# Tuning a minibinder against RsbS

The target is the RsbT antagonist protein RsbS, from Eubacteriales.

Target sequence: MGKIPIIKIRNFLIVSLDGDLTDKSAIKLQSDILNKVYENTVKGVLIDISILDMVDSYLGKIIADMSAMIKLLGAETVLVGMKPNVAITLVEMGFNIDGIATSMNVETGIEMLENIIKSNAIQEVFFNELLKVRNDDM

Starting minibinder: DEDERDQRMVELVLLFRRAVERGDFELAREAYDEIVEFADDDPDGEELVARLRRALRRFRRRLRRQ

Predicted complex (target, then binder):
């Protein structure tokens, strides 16, 4: 029953899943990631699944549910190193994966997250400036 | 190279899934067709194509029933 380390680098969490994840350890990992996102200034979570040759329905559900909850907390998720057969398995299971990004490796995933975060910040500034203009015109 | 090819394949599979989620059969079929092209002569690719073809057929049947 090994603990899966959660590494924080800048505003990102990095977690690597291996093939030995049990039901208990998956639930614990999900809880630990969500708590860290909630308690910290975390803007993105990279979940490295590059060593997974297979995903079962339980692990697929954990990944999908965790990603949705991370989004609700205001952060983004990138799945790193997903293999094609894992991707099709997730499709066959019918999980909602809209809004989950993928990348080849951690470096590319960090770049993707930084671009998403930059784009969101620009939109927020523009929206706030638009609100100022509308209020002044009244 | 090989990692880039795998990532492109994953992106196409997820595009297919998003098209299914949105009820867009034409987009799902286009993604499937691209995957078929990428899976040329690879035994692992042939299995992936077969699995996705079944998903596409199920999607079409669901759309017919509304």
């Amino acid at each position: 029953m090994g603990k899966i380390p959660i590494i924080k680098i800048r505003n990102f969490l990095i977690v690597s899943l291996d093939g030995d994840l049990t039901d208990k350890s998956a639930i614990k990992l999900q809880s630990d990631i969500l708590n860290k996102v909630y308690e910290n200034t975390v803007k993105g979570v990279l979940i490295d699944i590059s060593i997974l040759d297979m995903v079962d329905s339980y692990l697929g559900k954990i990944i999908a549910d965790m990603s949705a909850m991370i989004k609700l907390l205001g952060a983004e998720t990138v799945l790193v190193g997903m293999k094609p057969n894992v991707a099709i398995t997730l499709v066959e299971m019918g999980f909602n994966i809209d809004g989950i990004a993928t990348s080849m490796n951690v470096e590319t995933g960090i770049e993707m997250l930084e671009n998403i975060i930059k784009s969101n910040a620009i939109q927020e500034v523009f929206f706030n400036e638009l609100l100022k203009v509308r209020n002044d015109d009244m | 190279d090989e990692d880039e090819r795998d990532q492109r394949m994953v992106e196409l599979v997820l595009l297919f899934r998003r098209a299914v989620e949105r009820g867009d059969f034409e987009l799902a079929r286009e993604a499937y067709d691209e995957i078929v092209e990428f899976a040329d002569d690879d035994p692992d690719g042939e299995e992936l194509v077969a699995r996705l073809r079944r998903a596409l057929r199920r999607f079409r049947r669901r759309l017919r029933r509304q």

All structures here are computed, and the effect of each substitution is judged from a predicted complex rather than measured.

## 1. What happens when the binder takes E21M and R51T?

The pair is predicted to bind far worse, so the starting design remains the parent. In that design, E21 on helix 1 sits near the like-charged target D98. R51 on helix 3 lies against target I88, hydrogen bonds to T89 and forms a salt bridge with E92. The variant cannot be placed reliably. Losing arginine's reach and charge may outweigh any relief near D98, but the two effects are not separated.

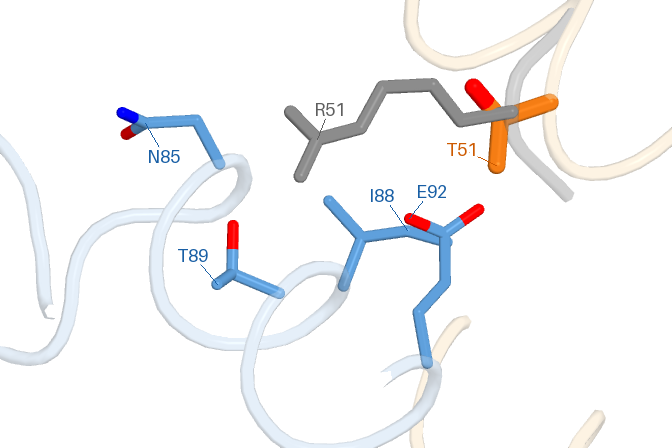
R51T near target I88, T89 and E92, with the old side chain gray, the new one orange and target residues blue. Here and below, any dashes link polar atoms that lie close in one sampled model; a bond that most other predictions lack is treated as absent in the text.

## 2. How does R17Q fare on its own?

It is predicted to bind better and becomes the parent. R17, on helix 1, touches target V91, G94 and I97 and hydrogen bonds to the G94 backbone. Glutamine gives up G94 but keeps both hydrophobic neighbors. The contacts do not explain the gain, though a shorter side chain without a positive charge may suit this greasy patch.

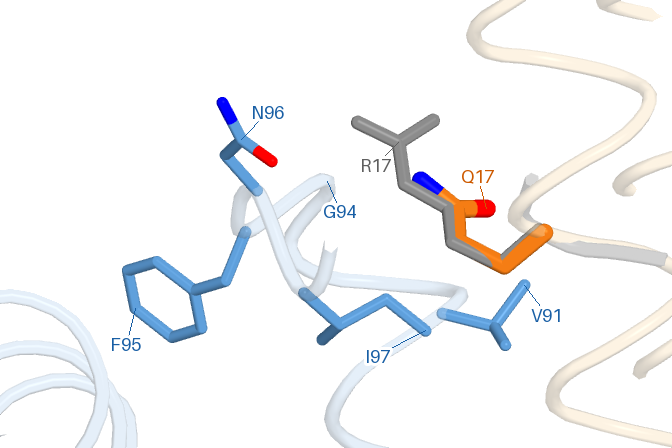
R17Q beside target V91, G94 and I97.

## 3. What about D6E, L14V, E21V and A55P together?

The calculation strongly disfavors them, and the parent stays. On helix 1, positions 6 and 14 keep target P84 and I97 respectively, but V14 no longer reaches T102. V21 trades a hydrogen bond to the target's I97 backbone for contact with N96. P55 rests against target V91, while binder L48 loses P84. Proline lacks the amide hydrogen a helix needs, so a disturbed helix 3 is one possible cause.

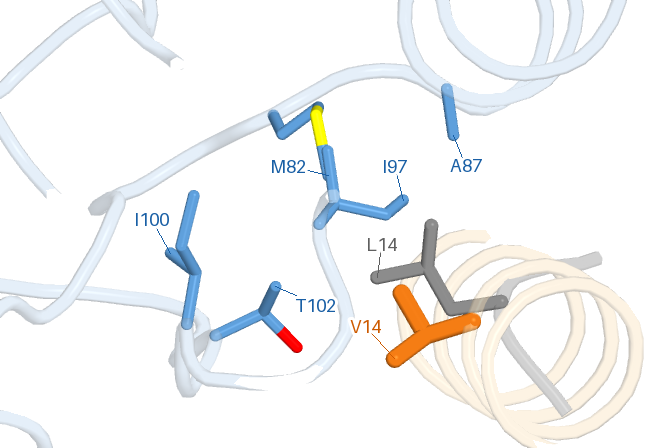
L14V among target A87, I97 and T102.

## 4. Do Q7I and R51Q change the outlook?

They are predicted to be very harmful and are dropped. The parent's Q7, on helix 1, hydrogen bonds to target T102 and lies along S103 and M104. An isoleucine side chain cannot make that bond, and glutamine at 51 cannot form a salt bridge with target E92. Either loss could matter, but the modelled complex is too uncertain to tell.

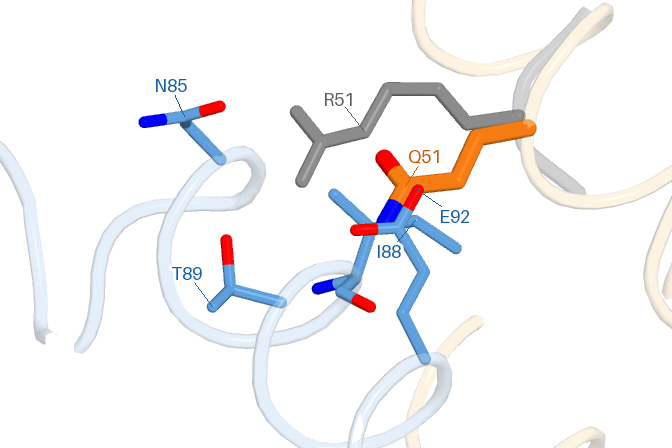
R51Q near target I88, T89 and E92, with the variant laid onto the parent's pose.

## 5. What does L14D do?

This substitution is predicted to bind far worse and is set aside. L14 nestles against target I97 and T102, whereas aspartate finds no lasting partner. Across the interface, binder R51 also loses some of its contact with target E92. The likely lesson is that a short, charged side chain cannot replace leucine against a hydrophobic surface.

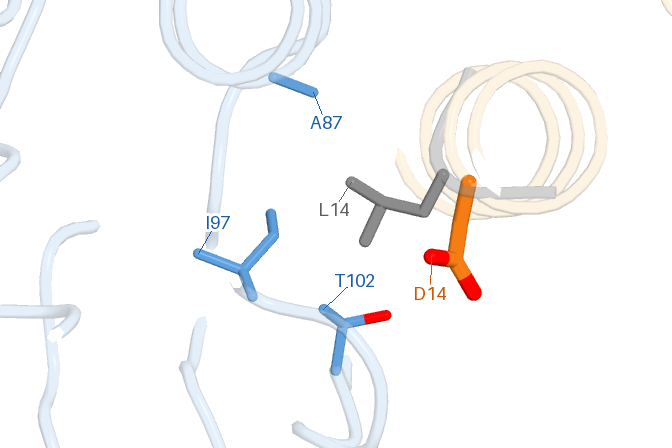
L14D facing target A87, I97 and T102.

## 6. What if E21R reverses a charge?

It is predicted to be harmless but no real help, so E21 stays. Arginine removes the like-charge pairing with target D98 and hydrogen bonds to N96, while giving up glutamate's bond to the I97 backbone. Binder Q17 gains a bond to the target's D98 backbone. These exchanges may cancel, or this edge of the interface may simply matter little.

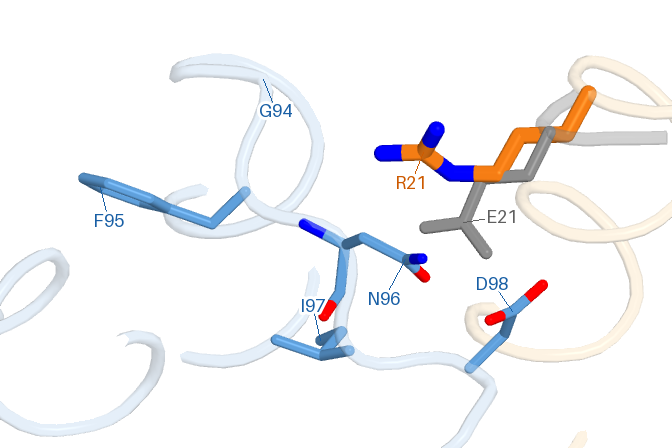
E21R beside target N96, I97 and D98.

## 7. How does helix 1 respond to Q7L, L14P, R18N and E21K?

The set is strongly disfavored by the calculation and is discarded, with no trustworthy pose to inspect. In the parent, Q7 hydrogen bonds to target T102, L14 covers I97, and R18 and E21 bond to the backbones of I100 and I97. A mid-helix proline and the loss of Q7's amide are both plausible causes.

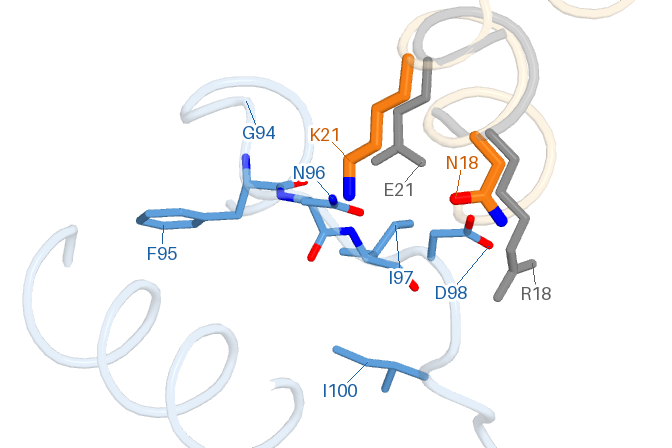
E21K and R18N near target I97, D98 and I100, with the variant laid onto the parent's pose.

## 8. Where do Q17S and A55L lead?

Together they are predicted to bind better, and both enter the parent. Serine at 17 keeps target V91 but lets go of I97. On helix 3, A55 only grazes target V91, while the longer leucine rests against E92, whose side chain has a nonpolar stem. That added packing could explain the gain, although neither substitution is tried alone.

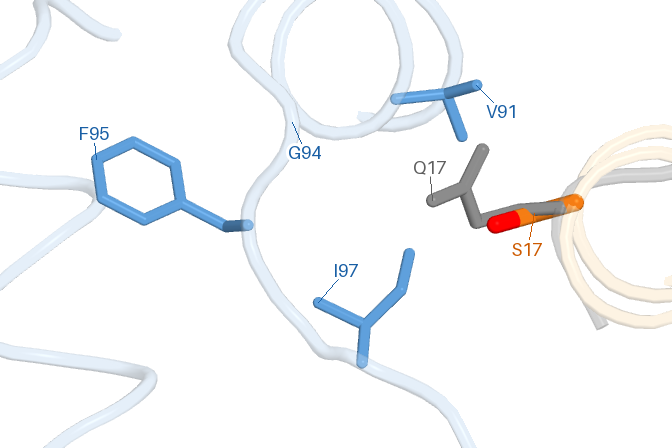
Q17S near target V91 and I97.

## 9. What comes of E4T, D6F, L14I and L52W?

Predicted binding is far worse, and none is kept. In the parent, E4, D6 and L14 meet target M104, P84 and I97 respectively, and L52 on helix 3 meets I88. The variant has no dependable placement. Tryptophan may crowd target I88, but the other substitutions could also contribute.

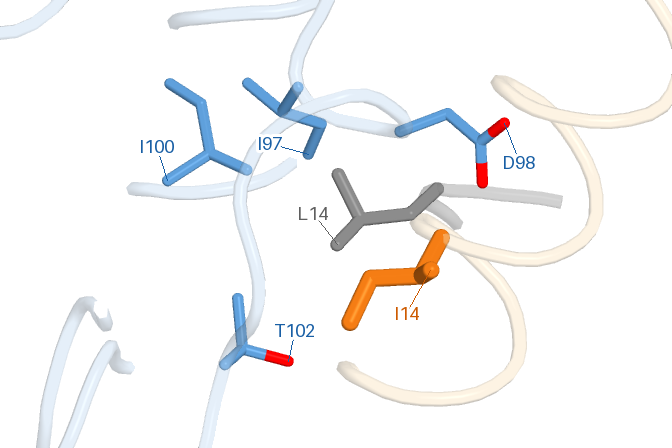
L14I near target I97, I100 and T102.

## 10. Do Q7A, L14Q, R18Y and E21S shift the balance?

The calculation disfavors them, so the parent holds. A7 touches only target M104, losing glutamine's hydrogen bonds to T102. Q14 stays against target I97 and adds bonds to T102 and the backbones of I97 and I100. Positions 18 and 21 change little, and binder S17 loses target V91. New hydrogen bonds do not guarantee a gain, perhaps because polar groups must shed water to make them.

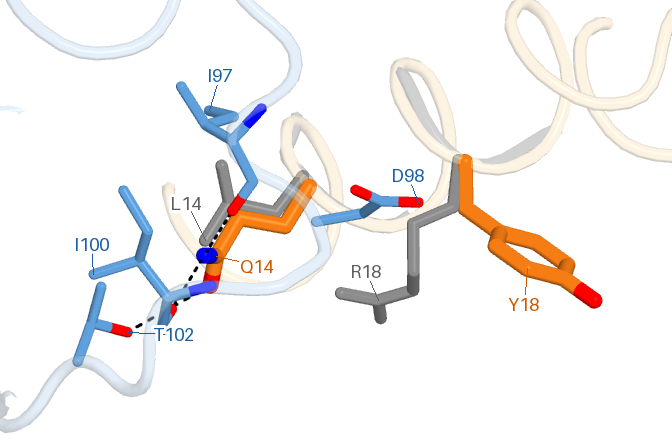
L14Q and R18Y beside target I97, D98, I100 and T102.

## 11. How does helix 3 take L48F and R51Q?

The pair is predicted to be very harmful and is not retained. F48 keeps leucine's contacts with target P84 and I88 but loses N85. Q51 still touches target I88, yet the hydrogen bond to T89 disappears and the E92 salt bridge becomes a neutral hydrogen bond. As in round 4, glutamine may be a poor substitute for arginine's charge, though the bulkier F48 could share the blame.

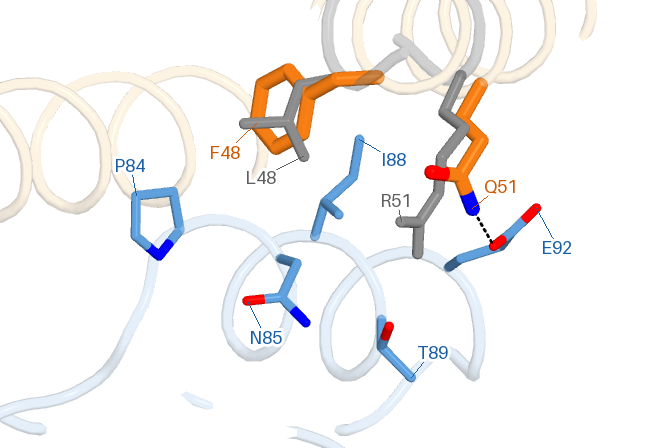
R51Q and L48F facing target P84, N85, I88, T89 and E92.

## 12. What is the effect of E11K?

It is predicted to bind worse, and E11 remains. This helix 1 glutamate only brushes target T102. Lysine hydrogen bonds to both the side chain and backbone of T102, but binder V10 loses contact with that residue. The new bonds may come at the expense of more useful packing.

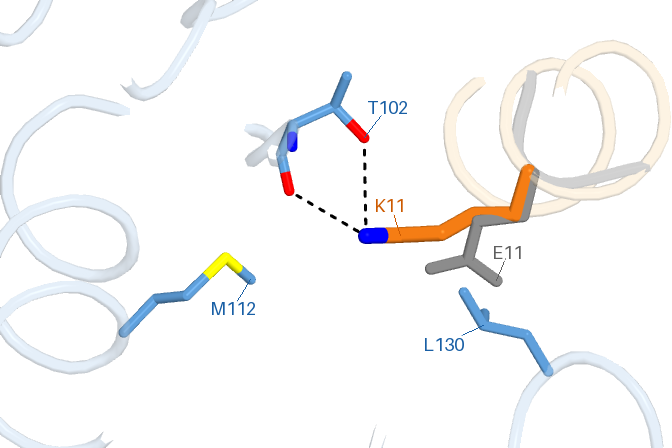
E11K near target T102, M112 and L130, with the parent laid onto the new pose.

## 13. Does D3Q make a difference?

The calculation is essentially indifferent, so the parent keeps D3. Near the start of helix 1, glutamine reaches target M104, which aspartate only skims. Extra contact at this fringe seems to be worth little.

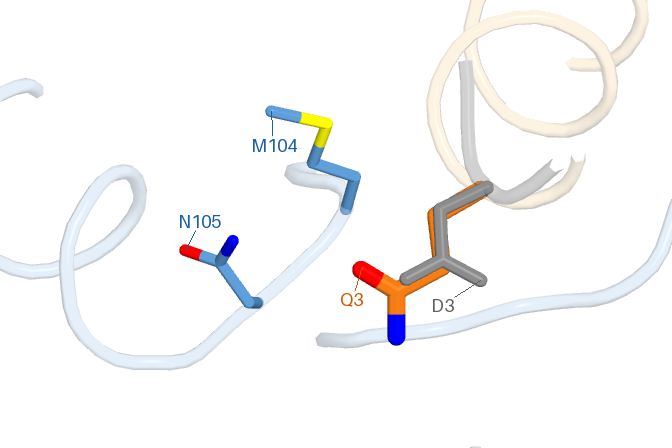
D3Q beside target M104 and N105.

## 14. What follows from V10Y and L52F?

They are predicted to bind far worse and are dropped. V10 sits among target M82, P84, A87 and T102. Tyrosine loses P84 and hydrogen bonds to T102, while binder Q7 loses its own bonds there and E4 leaves target M104. F52 still touches target I88. Binder R18 and R51 gain polar links to target D98 and N85, but the larger rings may push the helices out of their close fit.

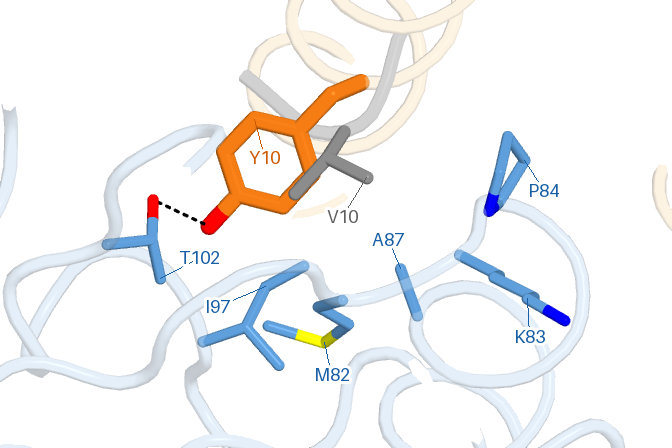
V10Y among target M82, P84, A87 and T102.

## 15. What do D1S, S17D, R18K and L52V add up to?

This combination is favored by the calculation and becomes the parent. Position 1, at the binder's tip, has no stable target contact before or after. D17 keeps target V91, V52 keeps I88, and K18 has less contact with D98 than arginine does. Binder L14 and L48 lose target T102 and P84 respectively. The contacts do not account for the improvement, and no single substitution can be credited.

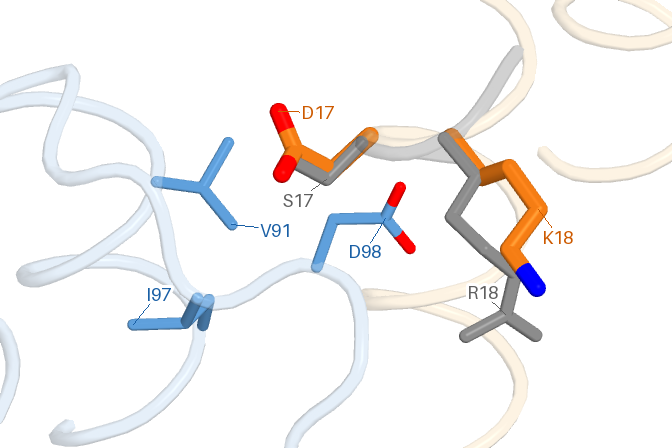
S17D and R18K near target V91, I97 and D98.

## 16. How do E11I and V52W play out?

The calculation strongly disfavors the pair, so the parent stands. E11 lies at the edge of target T102 and V52 against I88, but the variant yields no credible complex. Tryptophan at 52 may be too large, which would fit rounds 9 and 14, although isoleucine at 11 is not tested separately.

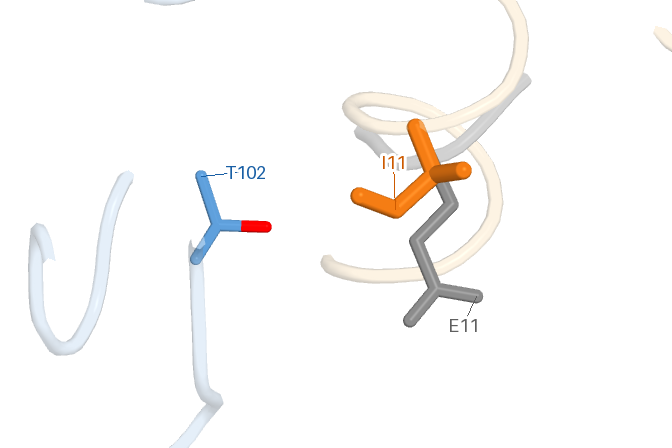
E11I near target T102, with the variant laid onto the parent's pose.

## 17. What happens with D3I and R51M?

They are predicted to be very harmful and are left behind. Position 3 touches target M104 either way. M51 lies against target N85 and I88 but loses the links to T89 and E92. Binder L48 and V52 come away from I88, while L55 and R58 gain contact with target V91. Since position 3 changes so little, the missing arginine is the likelier cause.

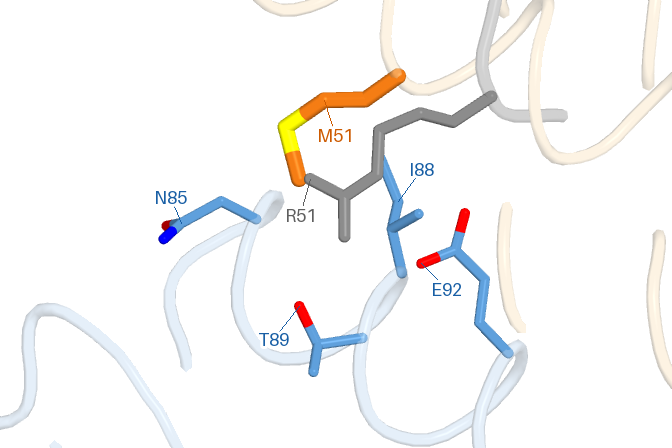
R51M facing target N85, I88, T89 and E92.

## 18. What does V52I bring?

Predicted binding is about the same, and valine stays. Both side chains rest against target I88. The site apparently has room for one more carbon but does not reward it.

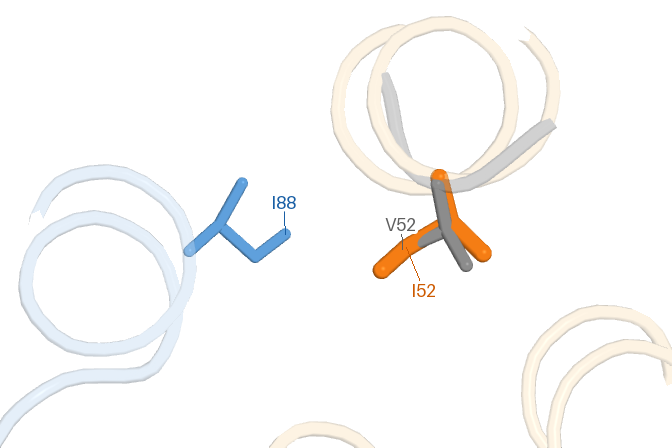
V52I against target I88.

## 19. What about R51Y, R54H, L55I and R58K on helix 3?

The set is predicted to bind far worse and is not adopted. In the parent, R51 and R54 form salt bridges with target E92, L55 lies against it, and R58 has no regular partner. The variant's position on the target is unresolved. Tyrosine and mostly neutral histidine would probably leave E92 without its charged partners.

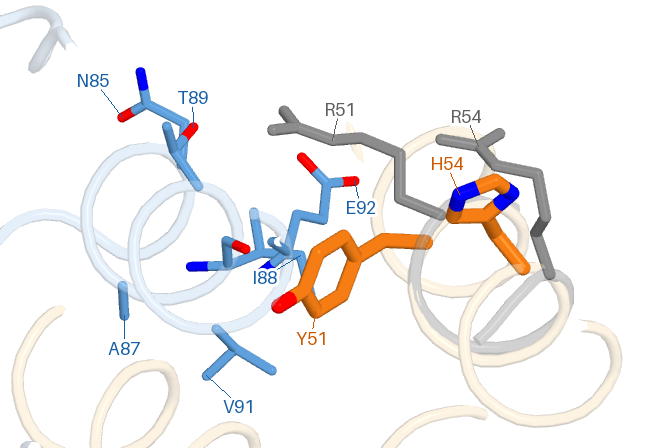
R51Y and R54H near target I88, T89 and E92, with the variant laid onto the parent's pose.

## The resulting design

The best design comes from round 15 and differs from the start by D1S, R17D, R18K, L52V and A55L. It is predicted to bind far better than the starting design, with a confidently modelled interface.

Final sequence: SEDERDQRMVELVLLFDKAVERGDFELAREAYDEIVEFADDDPDGEELVARVRRLLRRFRRRLRRQ

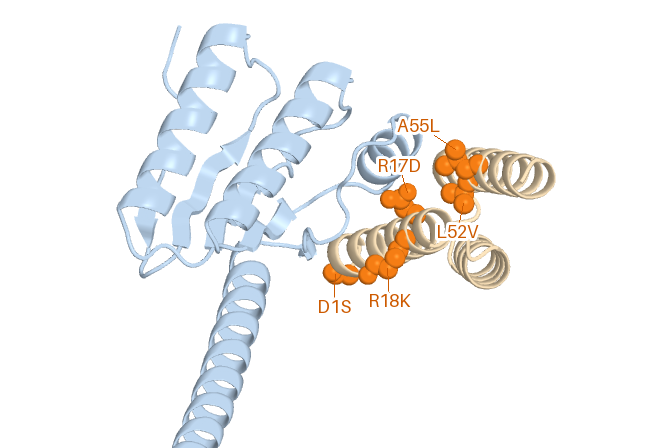
The whole final complex, with the target pale blue, the binder pale orange and side chains that differ from the start as orange spheres.

## What RsbS wants from a binder

The predictions favor modestly sized hydrophobic side chains over the target's P84, A87, I88 and I97. Binder M9, V10, V13 and L14 supply these from helix 1, and L48 and V52 from helix 3. Valine and isoleucine serve equally at 52, and leucine at 55 arrives in a favored pair.

Polar anchors flank this patch. Binder Q7 hydrogen bonds to target T102, R51 engages T89 and E92, and R54 also pairs with E92. Every variant replacing Q7 or R51 is disfavored, though always alongside other substitutions, so keeping both is the safer reading.

At binder position 17, beside target V91, the calculation prefers glutamine to arginine, and the shorter serine and aspartate appear in further improvements. Positions 3 and 21 tolerate the single substitutions tried, without benefit.

The clearest things to avoid are aspartate at 14 and lysine at 11, each predicted to be harmful alone. Combined substitutions also argue against proline within the helices and aromatic rings at 10, 48 or 52. Overall, the predictions favor preserving the close hydrophobic fit and its anchors over adding hydrogen bonds that disturb them.